The target is an NR LBD domain-containing protein.

Target sequence: MSTSTNLIANQAVCHMTIPPPSVLDQTSGVLHSNLTSSERNLISNIIHAFDTFSPISETRHTIEIINTSASSLHFDLSRSLQMISSFLKSIRSFISSTPDFKILTTSEQWSLFQRNMLGLLSIGGMYFMRESGIFDKPENEMAIIPLYGNEVVEQVKTISAQFNCDPTLIKLVLVALAFSSNCYTKQTRRNIDKDSLLLGTFRLFGSQNVYVELIWKYLIHRYTYDESVRHFSTFIQRLLDALKLSIEIYENNPIFQTFIDDNAEQIEQSSTTDDKTIVPLWGKK

Starting minibinder sequence: MPEPVLSLIFKMLYAIPRDGEELVDIALKLWKEIFKEDDDNDEEIEEILIEFIKKYKEENPDADDDDVEKLLEEMREDIKEIKRRL

Here is the predicted structure of the unmutated complex.
């Protein structure tokens, strides 16, 4: 009963009077041309790539096996970490498949993913948790409780309710977030110490504008302006809530901290072997 | 041209480092104040925006002053346009 009530409440947050597409299609039927053929293809490619690398089906299957098994199989910390690892791997594969990511140097790709890893995992991971059915039944929450604890899991459940309202929106937002970067920082320079990072920042800035404009065109195609402002404002508030919680977890959970740091180091190690051959030809500063 | 709501959020997300919990808190505070149903809160919004930029400079001491000023002015313009449309 509570699982059904939770599903209804989650959908109620999504359901602020989104009419059938037919009403918007009639007013935007000729205005389907607001999204160019190229933009529509880009959205379709993003959706397809996300779904291709998605861990959702495998995660649902694992939860089902453990919950229905008469055996001694149990959720434990190791399984929670494997699940979160699969989420991170899926996000990395999805982002790496985008054309704008592929044109970056290995060092730039590495720096971008390392910097955005926590943010991407927090938002994408919460989406995967909800879509994988972790919050459909209380016993499914055991998939993540060993890593996070009950209090954090309840916060994740509350925050993530907004992320599944529009799966296309979250996929577009994840791509835009992947190209998020601080303004030029000393840490970024120290990680790579190359002019190619400055060039990557230039390409990064241009790539994010493409995806931000795509998100807006998608929203005005899908929703009215008033709906877009209200729903997107709440969605962004939940994005910020997710980031805040993830930073708190990282700072206060040594196991999660080690997981994040080990994944960052593993990426460096892979790239460092290749990067040793990229000693700056024009010198260091 | 990006919608100013989207432009603002991605500028804030750009500015927040991995360990920037305080910047996230200030961003949340700014966001909530902008969308508050109160037409007479421009001073409060500006104070929170200045707080965000101040903390951003503290977290990024090597940031170019011109880039920080550009960020501030762009966020001000986004906020002005958001409030105008509300």
């Amino acid at each position: 009963m509570s699982t059904s009530t939770n599903l209804i409440a989650n959908q109620a947050v999504c359901h602020m009077t989104i009419p059938p597409p037919s009403v918007l299609d009639q007013t935007s039927g000729v205005l389907h041309s607001n999204l160019t053929s190229s933009e529509r293809n880009l959205i379709s490619n993003i959706i397809h790539a996300f779904d291709t690398f998605s861990p959702i089906s495998e995660t649902r299957h694992t939860i089902e096996i453990i919950n229905t098994s008469a055996s001694s199989l149990h959720f434990d910390l190791s399984r929670s970490l494997q699940m979160i690892s699969s989420f991170l791997k899926s996000i990395r594969s999805f982002i790496s498949s985008t054309p704008d990511f592929k044109i970056l140097t290995t060092s730039e790709q590495w720096s971008l993913f390392q910097r955005n890893m926590l943010g991407l995992l927090s938002i994408g991971g919460m989406y995967f948790m909800r879509e994988s059915g972790i919050f459909d039944k209380p016993e499914n929450e055991m998939a993540i409780i060993p890593l996070y604890g009950n209090e954090v899991v309840e916060q994740v459940k509350t925050i993530s309710a907004q992320f599944n309202c529009d799966p296309t929106l979250i996929k577009l937002v994840l791509v835009a977030l992947a190209f998020s970067s601080n303004c030029y920082t000393k840490q970024t320079r120290r990680n790579i110490d190359k002019d190619s990072l400055l060039l990557g920042t230039f390409r990064l800035f241009g790539s994010q504008n493409v995806y931000v404009e795509l998100i807006w065109k998608y929203l005005i195609h899908r929703y009215t302006y008033d709906e877009s402002v209200r729903h997107f404002s709440t969605f962004i508030q939940r994005l910020l809530d997710a980031l805040k919680l993830s930073i708190e977890i990282y700072e206060n959970n040594p196991i999660f901290q080690t997981f994040i740091d080990d994944n960052a180091e593993q990426i460096e190690q892979s790239s460092t072997t290749d990067d040793k051959t990229i000693v700056p030809l024009w010198g260091k500063k | 041209m990006p919608e100013p709501v989207l432009s603002l959020i991605f500028k804030m997300l750009y500015a927040i480092p991995r360990d920037g919990e305080e910047l996230v808190d200030i961003a949340l505070k700014l966001w909530k104040e902008i969308f508050k149903e109160d037409d007479d809160n421009d001073e409060e919004i500006e104070e929170i925006l200045i707080e965000f930029i101040k903390k951003y400079k503290e977290e990024n001491p090597d940031a170019d002053d011109d880039d920080v000023e550009k960020l501030l002015e762009e966020m001000r313009e986004d906020i002005k346009e958001i409030k105008r449309r509300l």

Every structure and effect described here comes from computational prediction, and none has been measured.

## Step 1: L6V

What does L6V do to the binder's first helix, where L6 rests against the target's V212, I215, W216 and F232? The predicted effect is positive, and the change enters the parent sequence. Valine gives up I215 but keeps the rest, while binder I9 now reaches target F232. A shorter hydrophobic side chain may let the helix settle more comfortably.

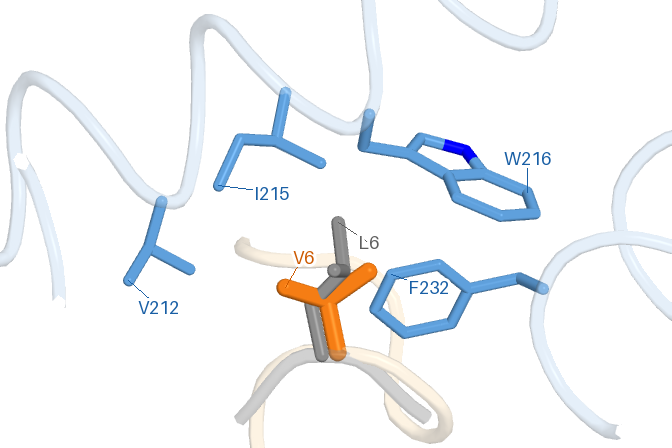
L6V beside target V212, I215, W216 and F232, with the old side chain gray, the new one orange and target residues blue. Here and below, any dashes link polar atoms that lie close in one sampled model; the text counts only contacts that most of the models share.

## Step 2: F10Y

One turn along, binder F10 lies among target A176, L177, Q208, V212 and I215. What happens when F10Y adds a hydroxyl? There is a large predicted loss, so phenylalanine stays. The variant cannot be placed reliably on the target, leaving its contacts unknown. Burying a polar group in such oily surroundings is a plausible cost.

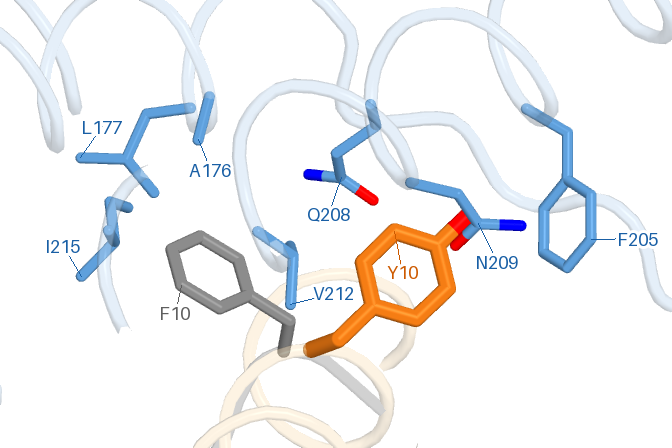
F10Y overlaid on the parent's pose, with target A176, L177, Q208, V212 and I215.

## Step 3: I9G and L28Q

Binder I9 touches target F232, I236 and L240, while L28, in the binder's second helix, meets target Q237 and L240. How do I9G and L28Q fare together? They bring a large predicted gain, and both are kept.

Q28 stays against L240 and forms a hydrogen bond to target D241. G9 only grazes I236, but its neighbors gain: binder F10 reaches F232, L13 reaches L240, and Y14 bonds to the backbone of target A176. Closer seating of the first helix, the bond to D241, or both could be responsible.

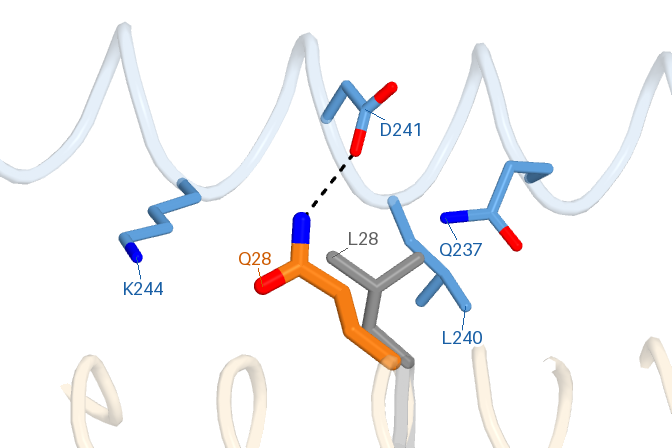
L28Q with target Q237, L240, D241 and K244.

## Step 4: V6G and F35L

What if V6G removes the side chain facing target W216 and F232, while F35L replaces a second-helix ring lying on target S233? This variant is expected to be a much weaker binder and is set aside. Both new residues hardly reach their partners, the binder shifts, and its E3 and V5 lose target Y225 and F232, respectively. Glycine probably leaves a gap and loosens the helix, though F35L may contribute.

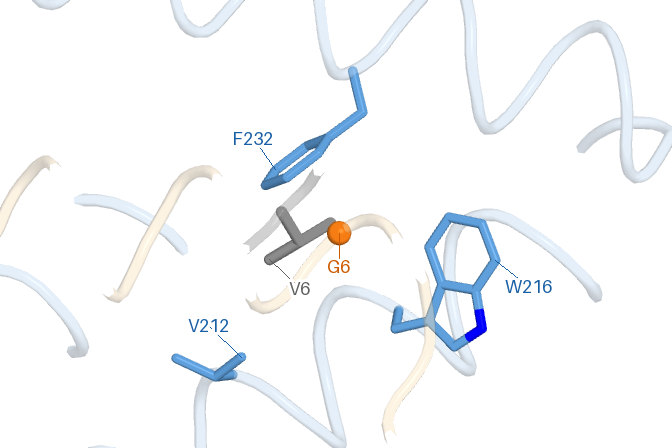
V6G with target V212, W216 and F232.

## Step 5: F10V and L71I

Binder F10 now nestles among target V173, A176, L177, V212, I215 and F232, and the fourth helix's L71 touches target Y184. What follows from F10V with L71I? The predicted effect is negative, and neither is kept. Valine reaches only target Q208 and V212, I71 has no lasting contact, and binder Y14 loses A176 and L177. Valine may be too short for the pocket, but the two changes cannot be separated.

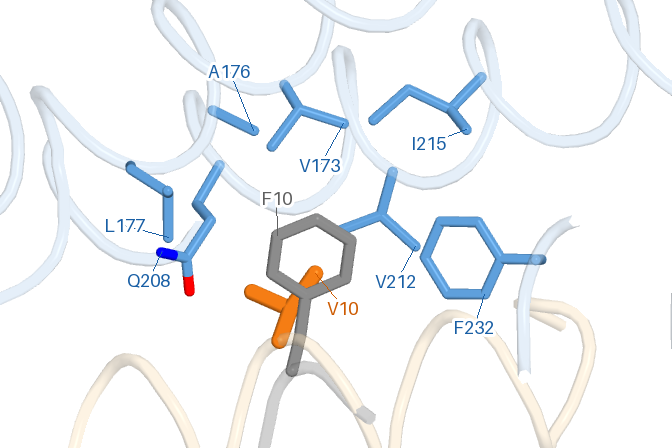
F10V among target V173, A176, L177, Q208, V212, I215 and F232.

## Step 6: E3Q and W31F

In the binder's opening loop, E3 touches target W216 and hydrogen bonds to Y225. In its second helix, W31 covers target S233, I236 and Q237 and bonds to the S233 backbone. How does the design respond to E3Q and W31F? It shows a predicted loss, so the parent sequence stands. Q3 moves its hydrogen bond to target S228, while F31 keeps I236 and Q237 but loses S233. Phenylalanine lacks tryptophan's ring NH, which may account for some of the loss.

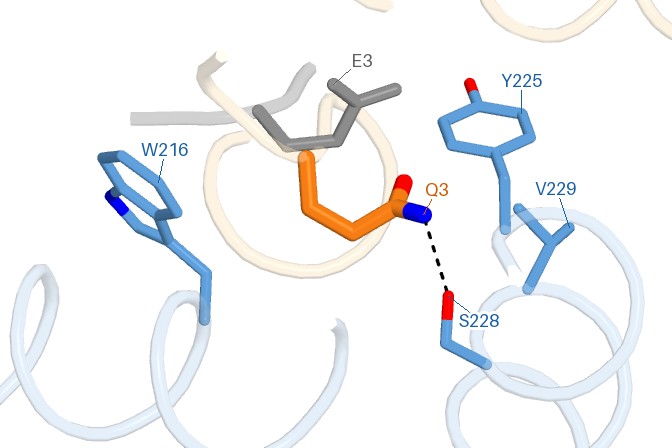
E3Q with target W216, Y225, S228 and V229.

## Step 7: W31Y

And what does W31Y do alone, replacing the ring that bonds to target S233? The predicted effect is strongly negative, and tryptophan remains. Tyrosine touches target S233 and I236 but loses Q237 and the backbone bond, and binder V5 leaves target F232. Its hydroxyl can donate a hydrogen bond, but apparently not from the position that tryptophan's NH occupies.

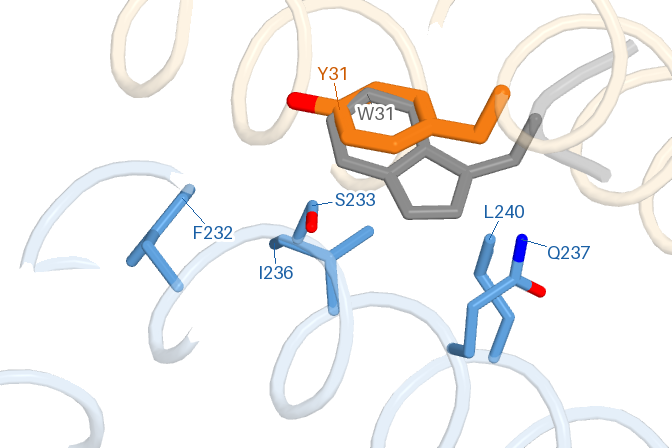
W31Y with target F232, S233, I236, Q237 and L240.

## Step 8: Q28K and F35Q

Binder Q28 touches target L240 and bonds to D241, while binder F35 leans on target S233. What comes of Q28K with F35Q? The result is expected to be a weaker binder, and both changes are dropped. K28 keeps L240 and forms a salt bridge with D241, whereas Q35 scarcely meets S233. The salt bridge may not repay the lost ring contact, or lysine may itself fit less well.

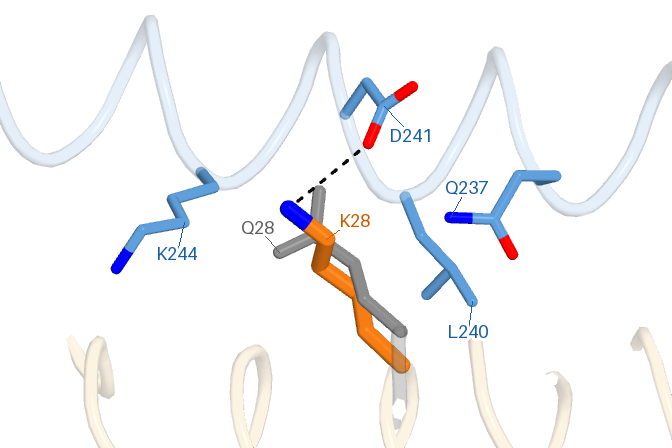
Q28K with target Q237, L240, D241 and K244.

## Step 9: Q28V and W31L

The second helix hydrogen bonds to target D241 through Q28 and to target S233 through W31. What if Q28V and W31L put aliphatic side chains at both sites? A large predicted loss follows, leaving the parent sequence as it is. V28 still touches target L240, and L31 target I236 and Q237, but both bonds vanish. The binder shifts, bringing its E21 against target K244, I247 and E248. Those bonds may help hold the helix in register.

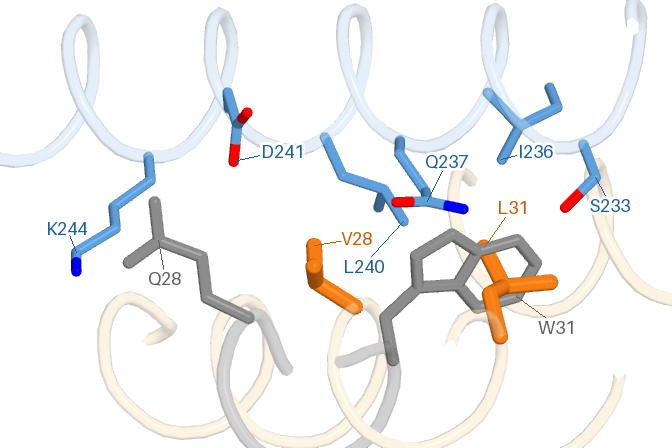
W31L and Q28V with target S233, I236, Q237, L240 and D241.

## Step 10: F10Y on the current parent

How does F10Y behave now that G9 and Q28 are present and binder F10 also reaches target V173 and F232? Its predicted effect is negative, though less so than before, and it is not kept. Tyrosine retains most of the pocket but loses target L177, while binder R18 picks up target Y184. The hydroxyl, which finds no hydrogen bond partner on the target, is the likely burden.

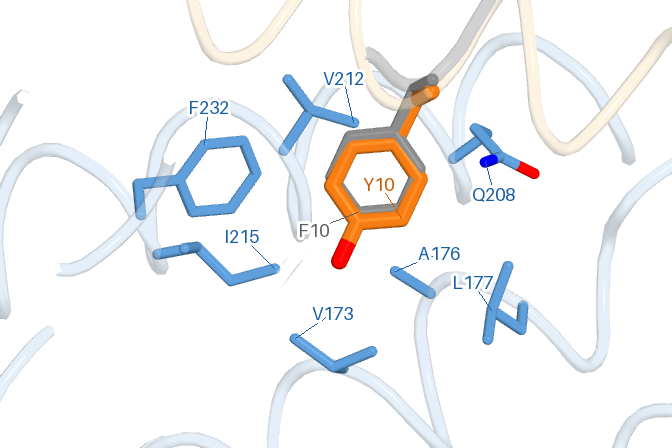
F10Y among target V173, A176, L177, V212, I215 and F232.

## Step 11: Y14N and R18A

Binder Y14, in the first helix, touches target A176, L177, S180 and Q208 and bonds to the A176 backbone. In the following loop, R18 only brushes target L118 and I247. Where do Y14N and R18A lead? The variant is expected to be a stronger binder and becomes the parent sequence.

N14 hydrogen bonds to S180 and Q208, A18 settles on L118, and binder D19 gains contact with target K186. A compact amide seems suited to this polar patch, and alanine may let the loop approach, but their shares of the gain are unknown.

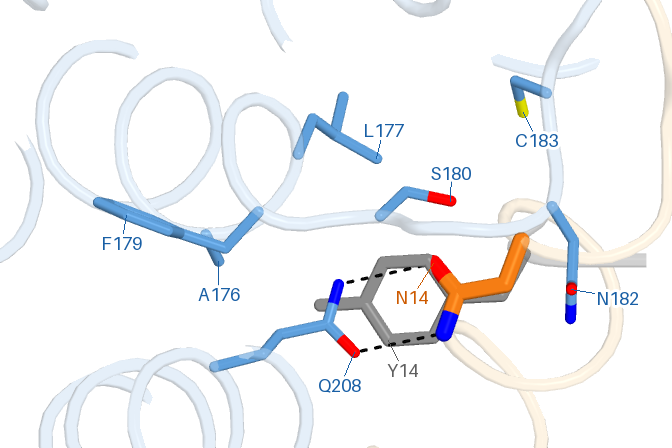
Y14N with target A176, L177, S180 and Q208.

## Step 12: D19P and A27T

The binder's loop residue D19 touches target T185 and K186 and bonds to the K186 backbone, while A27 in its second helix meets target L240. What do D19P and A27T do? They produce a large predicted loss and are discarded. P19 leaves those loop partners and merely skims target I247 and E251. T27 keeps L240, although binder V24 loses it. Proline probably undoes a useful loop attachment, and threonine may add crowding.

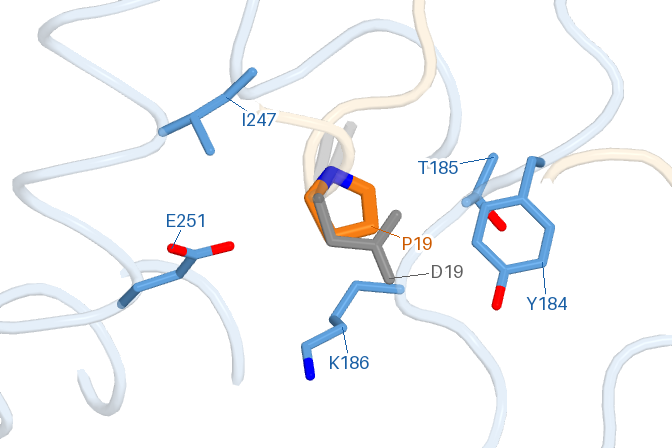
D19P with target T185, K186, I247 and E251.

## Step 13: A18K and K32E

Binder A18 sits on target L118, and the second helix's K32 on target Q237. What happens when A18K adds a charge and K32E reverses one? The predicted effect is about neutral, and the parent sequence is retained. K18 still touches L118, E32 drifts nearly clear of Q237, and binder V24 loses target L240. Both sites appear tolerant, unless opposing effects cancel.

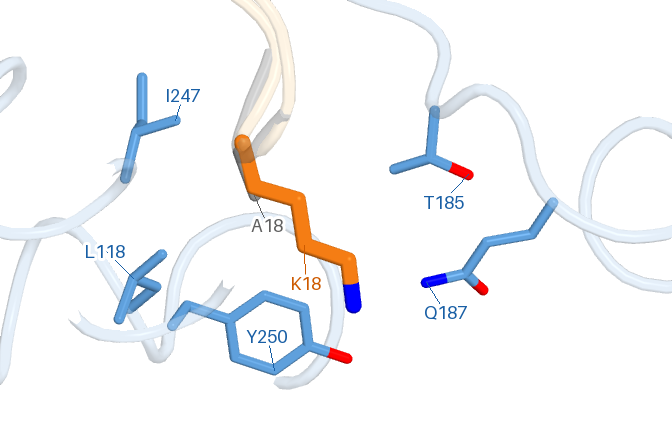
A18K with target L118, T185, Q187, I247 and Y250.

## Step 14: F10L

What does F10L do in the hydrophobic pocket, where binder F10 spans target V173, A176, L177, V212, I215 and F232? Predicted binding is essentially unchanged, and F10 stays. Leucine keeps only L177. Elsewhere some contacts fade, while binder V6, I16 and Y56 gain target I215, L243 and C183, respectively. These may compensate, though the contacts do not fully explain the result.

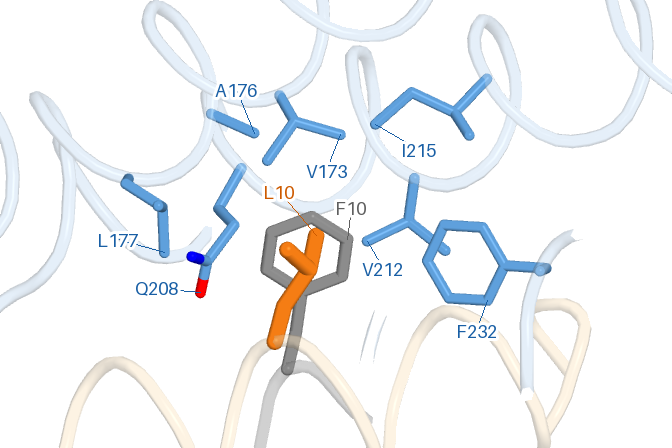
F10L among target V173, A176, L177, V212, I215 and F232.

## Step 15: D25Y and W31H

In the second helix, D25 forms a salt bridge with target K244, and W31 bonds to target S233 while touching I236, Q237 and L240. How do D25Y and W31H compare? They come out about level in the prediction and are not adopted. Y25 lies against K244 without a salt bridge. H31 loses L240 but keeps the backbone bond and bonds further to S233. Histidine shares tryptophan's ring NH, which suggests why it is tolerated where phenylalanine, tyrosine and leucine accompany losses.

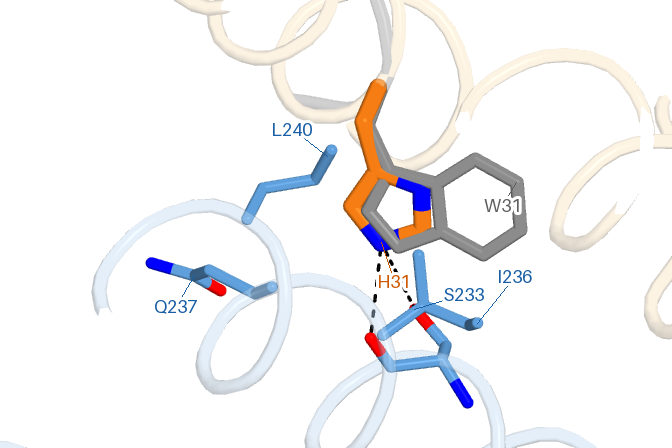
W31H with target S233, I236, Q237 and L240.

## Step 16: V6Y

Binder V6 faces target V212, W216 and F232. What if V6Y puts an aromatic ring there? The outcome is a predicted loss, so valine is retained. Tyrosine trades V212 for target I215 and L219, and binder V5 moves from W216 to target V229. Despite the new contacts, the bulk probably disturbs the seating of the helix, consistent with valine also outranking leucine.

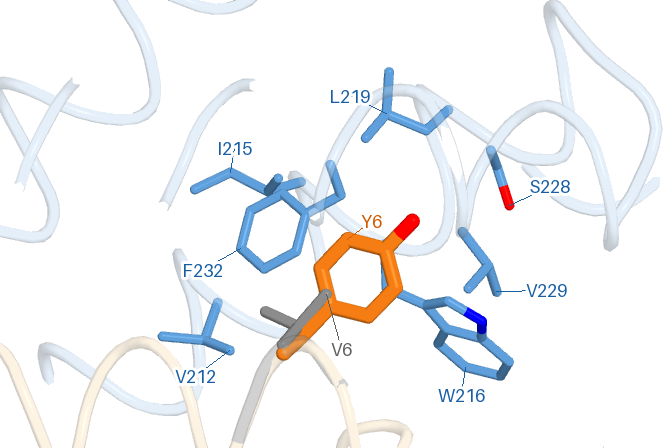
V6Y with target V212, I215, W216, L219 and F232.

## Step 17: E3D and D78E

Binder E3 touches target W216 and bonds to Y225, whereas the fourth helix's D78 has no stable target partner. What results from swapping acid lengths with E3D and D78E? The prediction hardly moves, and neither is carried forward. D3 keeps W216 but loses Y225, E78 stays unengaged, and binder L13 gains target I236. The bond to Y225 therefore looks dispensable.

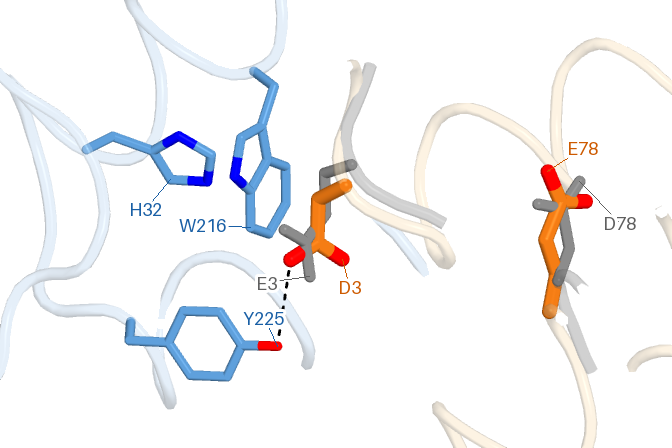
E3D and D78E with target H32, W216 and Y225.

## What the predictions favor

The best design of the series is the parent sequence from step 11, carrying L6V, I9G, Y14N, R18A and L28Q. Its interface is modelled with confidence, and it is expected to be a much stronger binder than the start.

Final sequence: MPEPVVSLGFKMLNAIPADGEELVDIAQKLWKEIFKEDDDNDEEIEEILIEFIKKYKEENPDADDDDVEKLLEEMREDIKEIKRRL

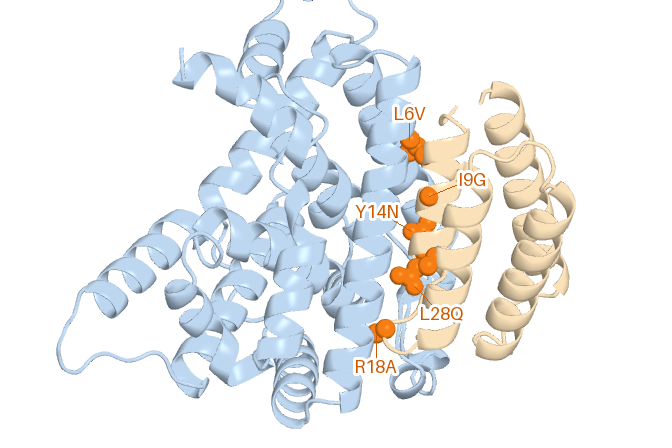
The final complex, with the target pale blue, the binder pale orange and side chains that differ from the start as orange spheres.

On the binder's first helix, the predictions favor hydrophobic side chains of fitting size: valine at 6 against target V212, W216 and F232, and phenylalanine or leucine at 10 beside target L177. Glycine at 9 and an asparagine at 14 that bonds to target S180 and Q208 are also favored, though each is seen only within a paired change.

On the second helix, they favor a ring NH at 31, from tryptophan or histidine, aimed at the backbone of target S233. Paired changes also support glutamine at 28 facing target D241, phenylalanine at 35, and the loop's aspartate at 19 bonded to target K186. Binder positions 3, 18, 25 and 32 appear more forgiving.

The clearest thing to avoid is tyrosine at binder positions 6, 10 or 31. With less certainty, the predictions also disfavor glycine at 6, valine at 10, proline at 19, and side chains that give up the hydrogen bonds at 28 and 31.